# Mutating a minibinder against a muconolactone Delta-isomerase family protein

Target, a muconolactone Delta-isomerase family protein from Aurantimicrobium (possibly one domain): MSEFMVISTFKPGTDMSDVMKVVEEEKLKVKELQAAGRMGQIFLAVPQGKVFINLDAEDAVAAEAAVKELPMSAWWDLEVFTLSGKA

Starting minibinder, 71 residues: SSDDEDNIRFLRALASFFVYYFKKRMGGGEEEEAVEELEELLEALRKAKSEKEAEKIMEKLRRKMEKAASS

In silico complex, binder last:
């Protein structure tokens, strides 16, 4: 298992009223993944419009796949970073 | 309960993010009244005392955004 940070940004032109229809489903899936130890903390950078999602996964492909289990990921562009350590 | 407070905190964080993207998508002044209404709903969400109340406010937020986007 390795640690990753996935950064999500909503695609241009996304209608947030559509995204809001899946808020309850998103909440439940986040809790499921966190309880399983697959997803860590989630950080919102509202002024920059970015969400930072911490994951433990076998590799970067698995980390991205875990984020894609979230219903809101249908509207996201993703960047995946391998975390080599903490200072 | 602590679960209820965690759920309310989750909804507040998402609502702030949704309003940010709504404001960014709409751009200039024609959306000013809609933005003010959304900001009032965010403030109401900050004061919500139960998950059920917070969920009702989230639904109002969704409907306001839907109406503004369709007009």

The target site combines a helical stretch, carrying nonpolar M16, V19, M20 and V23 and charged E24 and K27, with strand and loop residues including F10, L44, V46, P47 and G49. The binder meets it with helices 1 and 3.

All structures and binding effects here are computed, not measured. Each design mutates the running best, initially the starting sequence, and is compared with it.

## Design 1: F10E/Y21L

Might the F10E/Y21L variant be expected to bind more poorly?

Result: Yes, poorer binding is expected. In helix 1, E10 only grazes target K27, where phenylalanine rested. L21 still meets target F10 and M16 but loses tyrosine's hydrogen bond to the G49 backbone. Neither mutation is tested alone, and both are dropped.

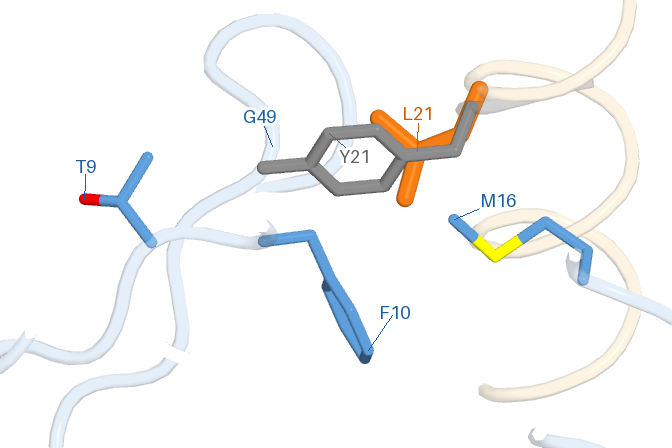
Y21L, with the old side chain gray, the new one orange, and target T9, F10, M16 and G49 blue. Dashes in these pictures mark polar contacts in a single prediction; some don't hold up in repeat predictions, and the text doesn't count them.

## Design 2: F10Y

What would you expect if F10Y were applied to the binder?

Result: Expect weaker binding, likely. The ring leaves target K27 for E26, V30, I42 and L44, hydrogen bonding to E26, while binder N7 loses its bond to target K31. Accommodating the hydroxyl may cost more than it returns. The binder keeps F10.

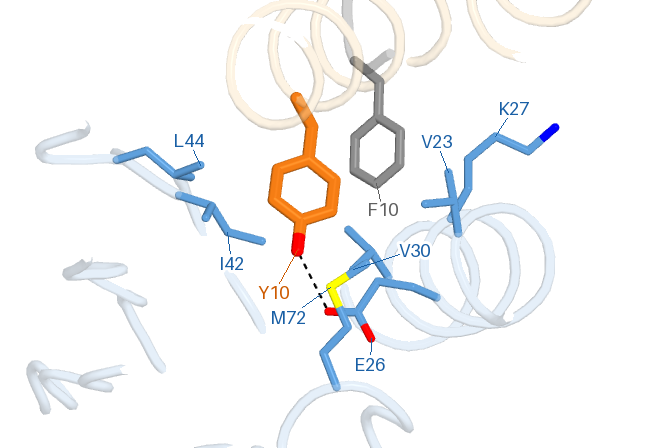
F10Y among target E26, K27, V30, I42 and L44.

## Design 3: L11Y/R25Q

Is predicted binding increased, decreased or unchanged by L11Y/R25Q?

Result: Increased. In helix 1, L11 only brushes target V23, whereas Y11 rests against it and hydrogen bonds to target E24 and K27. Q25 replaces a loosely engaged arginine and bonds to the target T14 backbone. Either gain could contribute, and this becomes the running best.

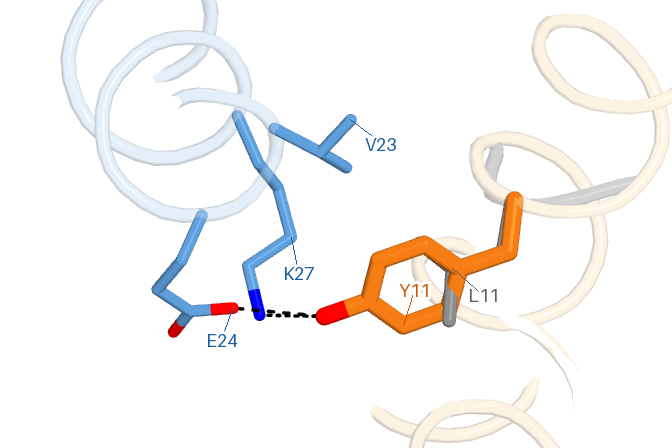
L11Y beside target V23, E24 and K27.

## Design 4: F18H

Might F18H be expected to weaken binding?

Result: Yes, much poorer binding is expected. Binder F18 sits among target M16, V19, M20, V23 and M72. Histidine keeps all but V23, so the likely problem is burying a polar ring in an oily patch. F18 stays.

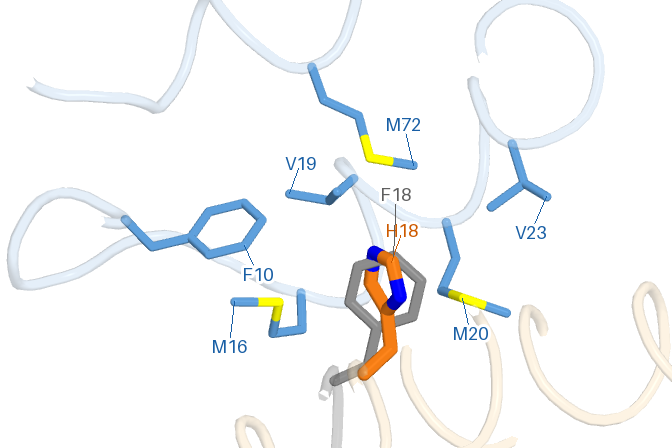
F18H among target M16, V19, M20, V23 and M72.

## Design 5: M65R

What would you expect from M65R?

Result: Expect far weaker binding, probably. M65 in helix 3 lightly touches target M16, S17 and M20. Charge may be unwelcome near those methionines, but the variant cannot be placed reliably, so contacts offer no explanation. It is set aside.

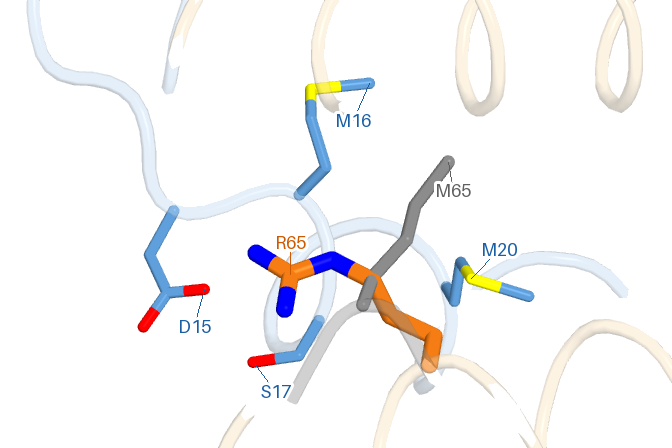
M65R near target D15, M16, S17 and M20.

## Design 6: Y11F/E66Q

Does Y11F/E66Q leave predicted binding increased, decreased or unchanged?

Result: Decreased. Binder F11 retains target V23 but lacks the hydroxyl that bonded to E24 and K27. In helix 3, Q66 settles closer to target S17, while L61 loses target M20. A polar tip may suit position 11's charged surroundings, though E66Q could share the blame. Neither is kept.

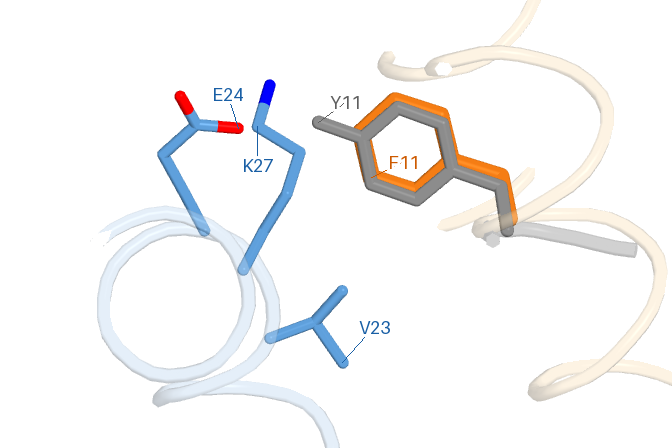
Y11F beside target V23, E24 and K27.

## Design 7: R62S

Might the R62S variant be expected to bind more poorly?

Result: Yes, it should bind much more poorly. R62 in helix 3 lies across target S17 and M20, while serine keeps only M20. Arginine's long reach apparently outweighs any repulsion from nearby target K21. R62 stays.

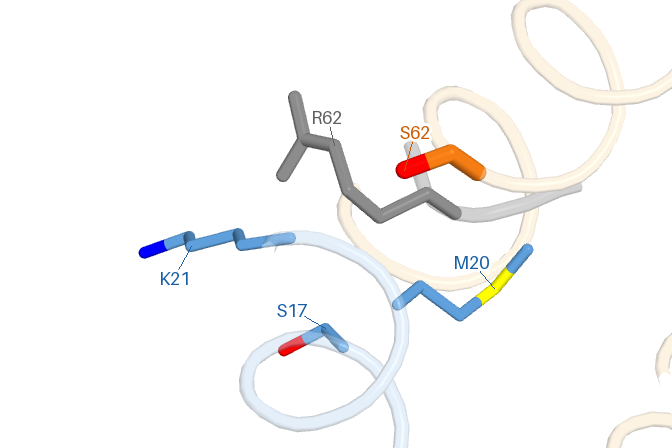
R62S beside target S17, M20 and K21.

## Design 8: N7Q/Y20V

What would you expect if the binder carried N7Q/Y20V?

Result: Expect much weaker binding. Binder Y20 spans the target loop from V46 to G49, but valine reaches only V46. Q7 loses asparagine's hydrogen bond to target K31, and binder Y21 loses its bonds to the target backbone. Uncovering the loop is one plausible cost. Both mutations are dropped.

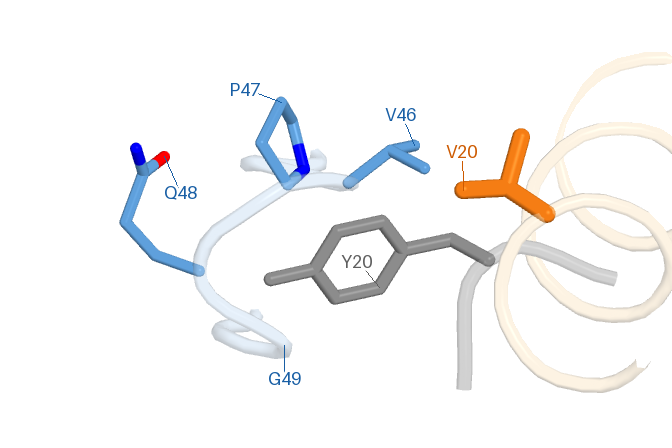
Y20V beside target V46, P47, Q48 and G49.

## Design 9: F17L/Y21I

How would you classify predicted binding after F17L/Y21I: increased, decreased or unchanged?

Result: Increased. L17 keeps target V46 and G49 from phenylalanine's broader footprint. I21 keeps target F10 and M16 but gives up tyrosine's bonds to the backbone. Meanwhile, binder A13, F18 and M65 gain contact with target L44, F10 and M20, respectively. Smaller side chains may let the helices seat better. This becomes the running best.

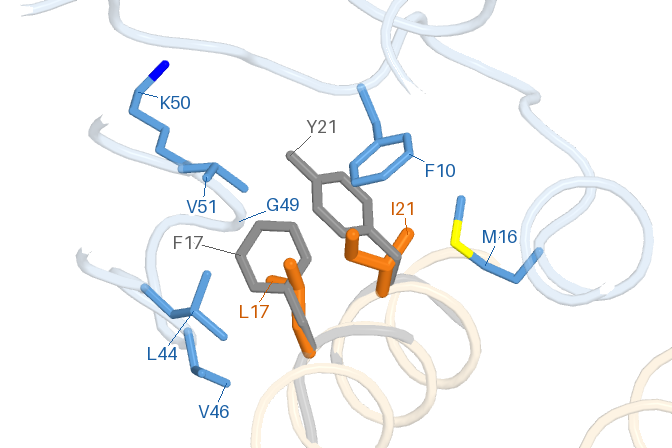
F17L/Y21I among target F10, M16, L44, V46 and G49.

## Design 10: Y11D/F18M

Might Y11D/F18M be expected to weaken binding?

Result: Yes, poorer binding is expected. D11 forms a salt bridge with target K27 but sits near the like charge of E24. M18 keeps much of phenylalanine's nonpolar patch, though not target F10, and both positions lose target V23. Repulsion or thinner packing could be responsible. Neither mutation is kept.

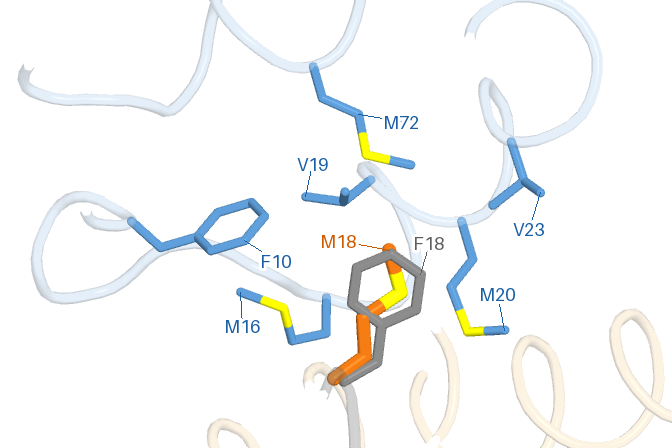
F18M among target F10, M16, V19, M20, V23 and M72.

## Design 11: E55L

What would you expect from E55L?

Result: Expect stronger binding, probably. E55 in helix 3 holds a negative charge near target E24, whereas leucine lies against that side chain. Binder Y11 exchanges its hydrogen bonds for packing against target K27, so those bonds seem dispensable here. Relief of repulsion is the likely benefit, and L55 joins the running best.

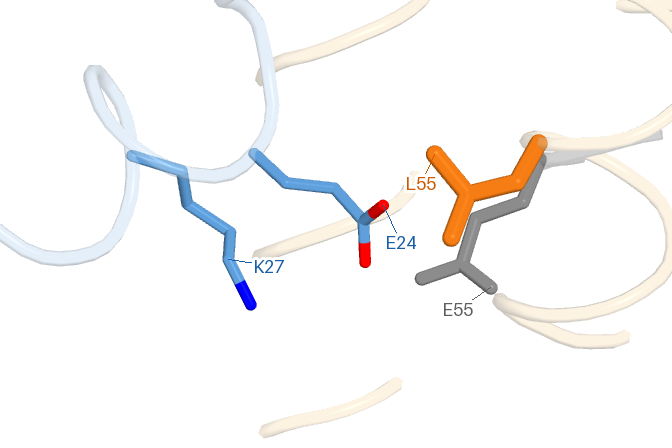
E55L beside target E24 and K27.

## Design 12: F18L/Y20H

Is predicted binding increased, decreased or unchanged by F18L/Y20H?

Result: Increased. L18 holds target F10, V19 and M20 but releases M16, V23 and M72, while binder F22 and L14 pick up target M16 and V23. H20 retains tyrosine's hydrogen bond to the target P47 backbone and adds one to that of V46. Repacking, loop bonding or both may help. The pair joins the running best.

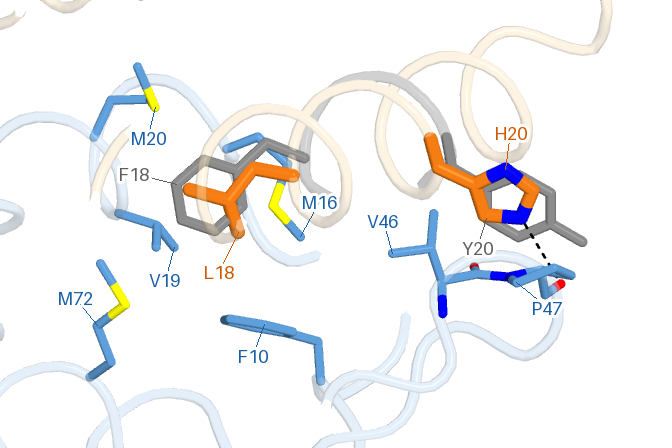
F18L/Y20H among target F10, V19, M20, V46 and P47.

## Design 13: L14W/S16N

Might the L14W/S16N variant be expected to bind more poorly?

Result: No; predicted binding is similar. In helix 1, W14 keeps target M72 and trades V23 for L44, V51 and W76. N16, like serine, merely skims target V46. The wider contact brings no evident gain, and the running best stands.

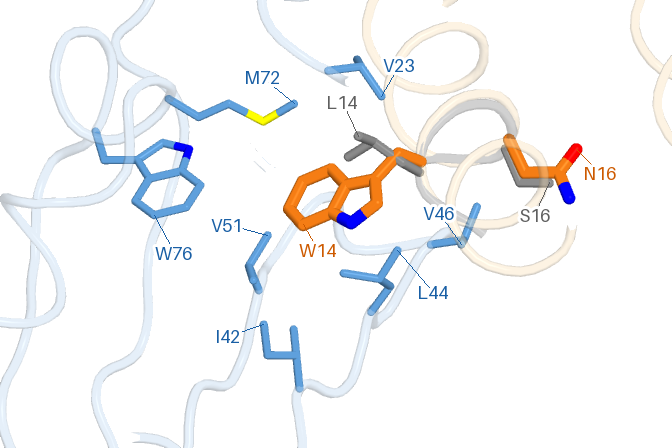
L14W/S16N among target V23, L44, V46, V51, M72 and W76.

## Design 14: V19I/A69I

What would you expect if V19I/A69I were applied to the binder?

Result: Expect roughly unchanged binding. Neither original residue touches the target steadily. Binder I19 remains unengaged and I69 only grazes target D15, M16 and S17, so the added bulk probably buries little. Neither is kept.

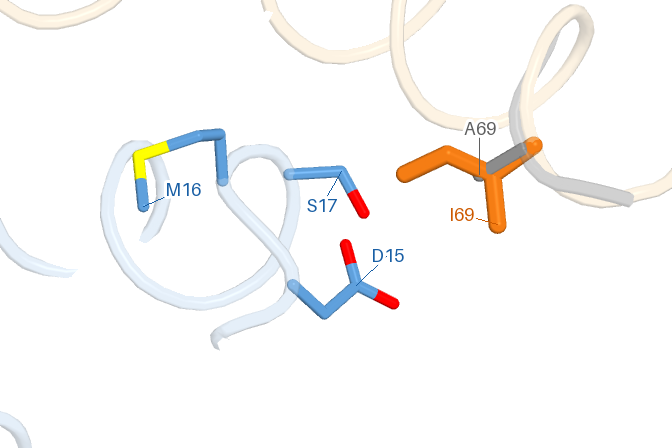
A69I near target D15, M16 and S17.

## Design 15: L61R/E66L

Does L61R/E66L leave predicted binding increased, decreased or unchanged?

Result: Greatly decreased. In the running best, L61 rests on target M20 and E66 brushes target S17. Arginine may bring charge into a nonpolar contact, but the variant's modelled placement is too uncertain to show a cause. Both are dropped.

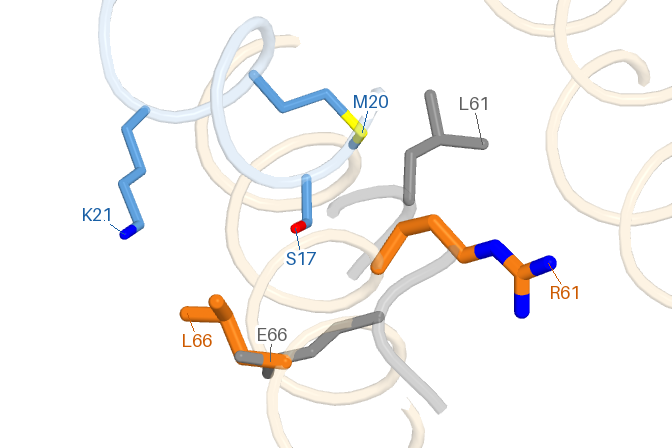
L61R/E66L near target S17, M20 and K21.

## Design 16: D3E/S16N

Might D3E/S16N be expected to weaken binding?

Result: No; binding is expected to be similar. Binder D3 has no lasting target contact, and E3 scarcely reaches target K31. Position 16 again only skims target V46. Both appear peripheral, and the running best stands.

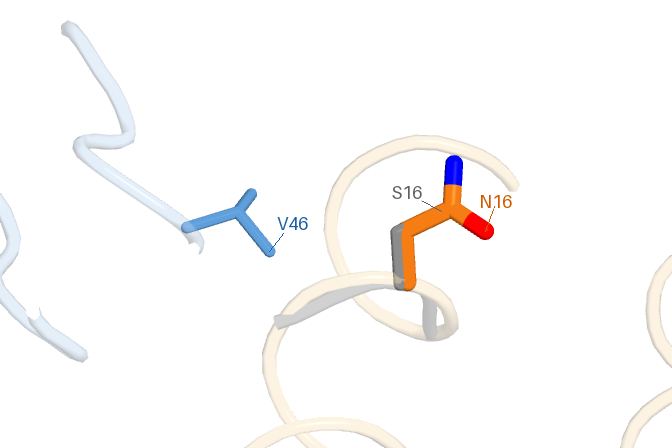
S16N near target V46.

## Design 17: I21L

What would you expect from I21L?

Result: Expect about the same binding. Both isomers contact target F10, M16 and G49, suggesting that this patch tolerates either branching pattern. This also hints that F10E was the costlier part of design 1, although the background differs. I21 stays.

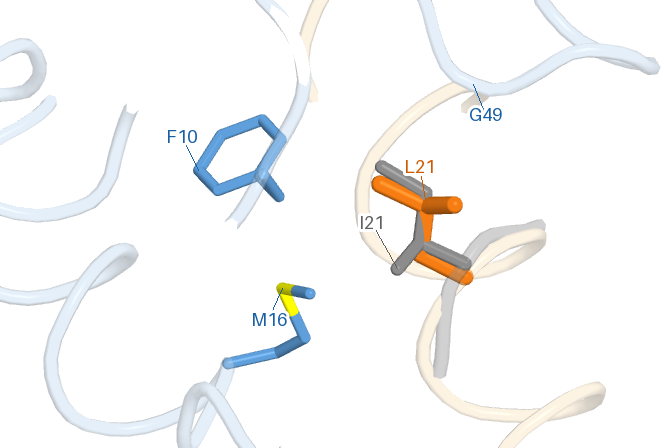
I21L beside target F10, M16 and G49.

## Design 18: L14W/L18P

How would you classify predicted binding after L14W/L18P: increased, decreased or unchanged?

Result: Decreased. W14 repeats its contacts from design 13. P18 keeps target M20 and gains M16 but loses F10 and V19. Since W14 was tolerated earlier, proline is the likelier cause, perhaps by straining helix 1 and filling the patch less well. Neither is kept.

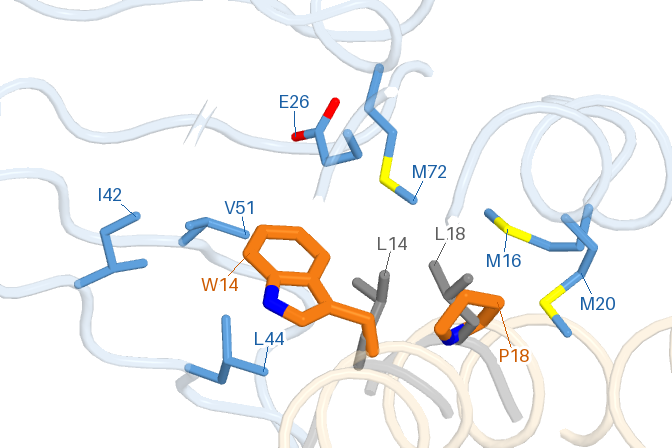
L14W/L18P among target M16, M20, L44, V51 and M72.

## The overall best: L11Y/F17L/F18L/Y20H/Y21I/R25Q/E55L

Design 12 is the overall best. It is predicted to bind far better than the start, with a confidently modelled interface.

Final sequence: SSDDEDNIRFYRALASLLVHIFKKQMGGGEEEEAVEELEELLEALRKAKSEKEALKIMEKLRRKMEKAASS

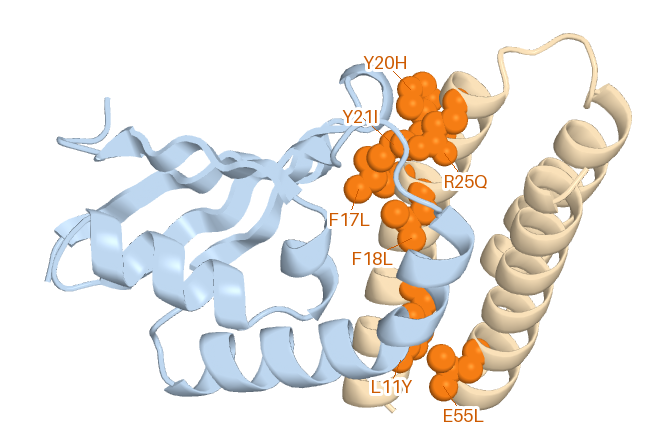
The final complex, with the target pale blue, the binder pale orange and side chains that differ from the start as orange spheres.

## What this target wants from a binder

The predictions favor a nonpolar face on helix 1, with L14, L17, L18 and I21 covering the target surface around F10, M16, M20, V23 and V46. Medium aliphatic side chains serve well, and extra aromatic contact is not necessarily a gain. Around this core, they favor binder F10 and Y11 lying against target K27, and H20 and Q25 hydrogen bonding to the target's loop backbones. Y11, H20 and Q25 each arrive with another mutation, so their individual worth is uncertain.

On helix 3, the predictions favor uncharged L55 beside target E24, long R62 across target S17 and M20, and nonpolar L61 and M65 near the target's methionines. They disfavor histidine at binder position 18, tyrosine at 10, serine at 62 and arginine at 65. Paired mutations also caution against glutamate at 10, aspartate or phenylalanine at 11, proline at 18, valine at 20 and arginine at 61.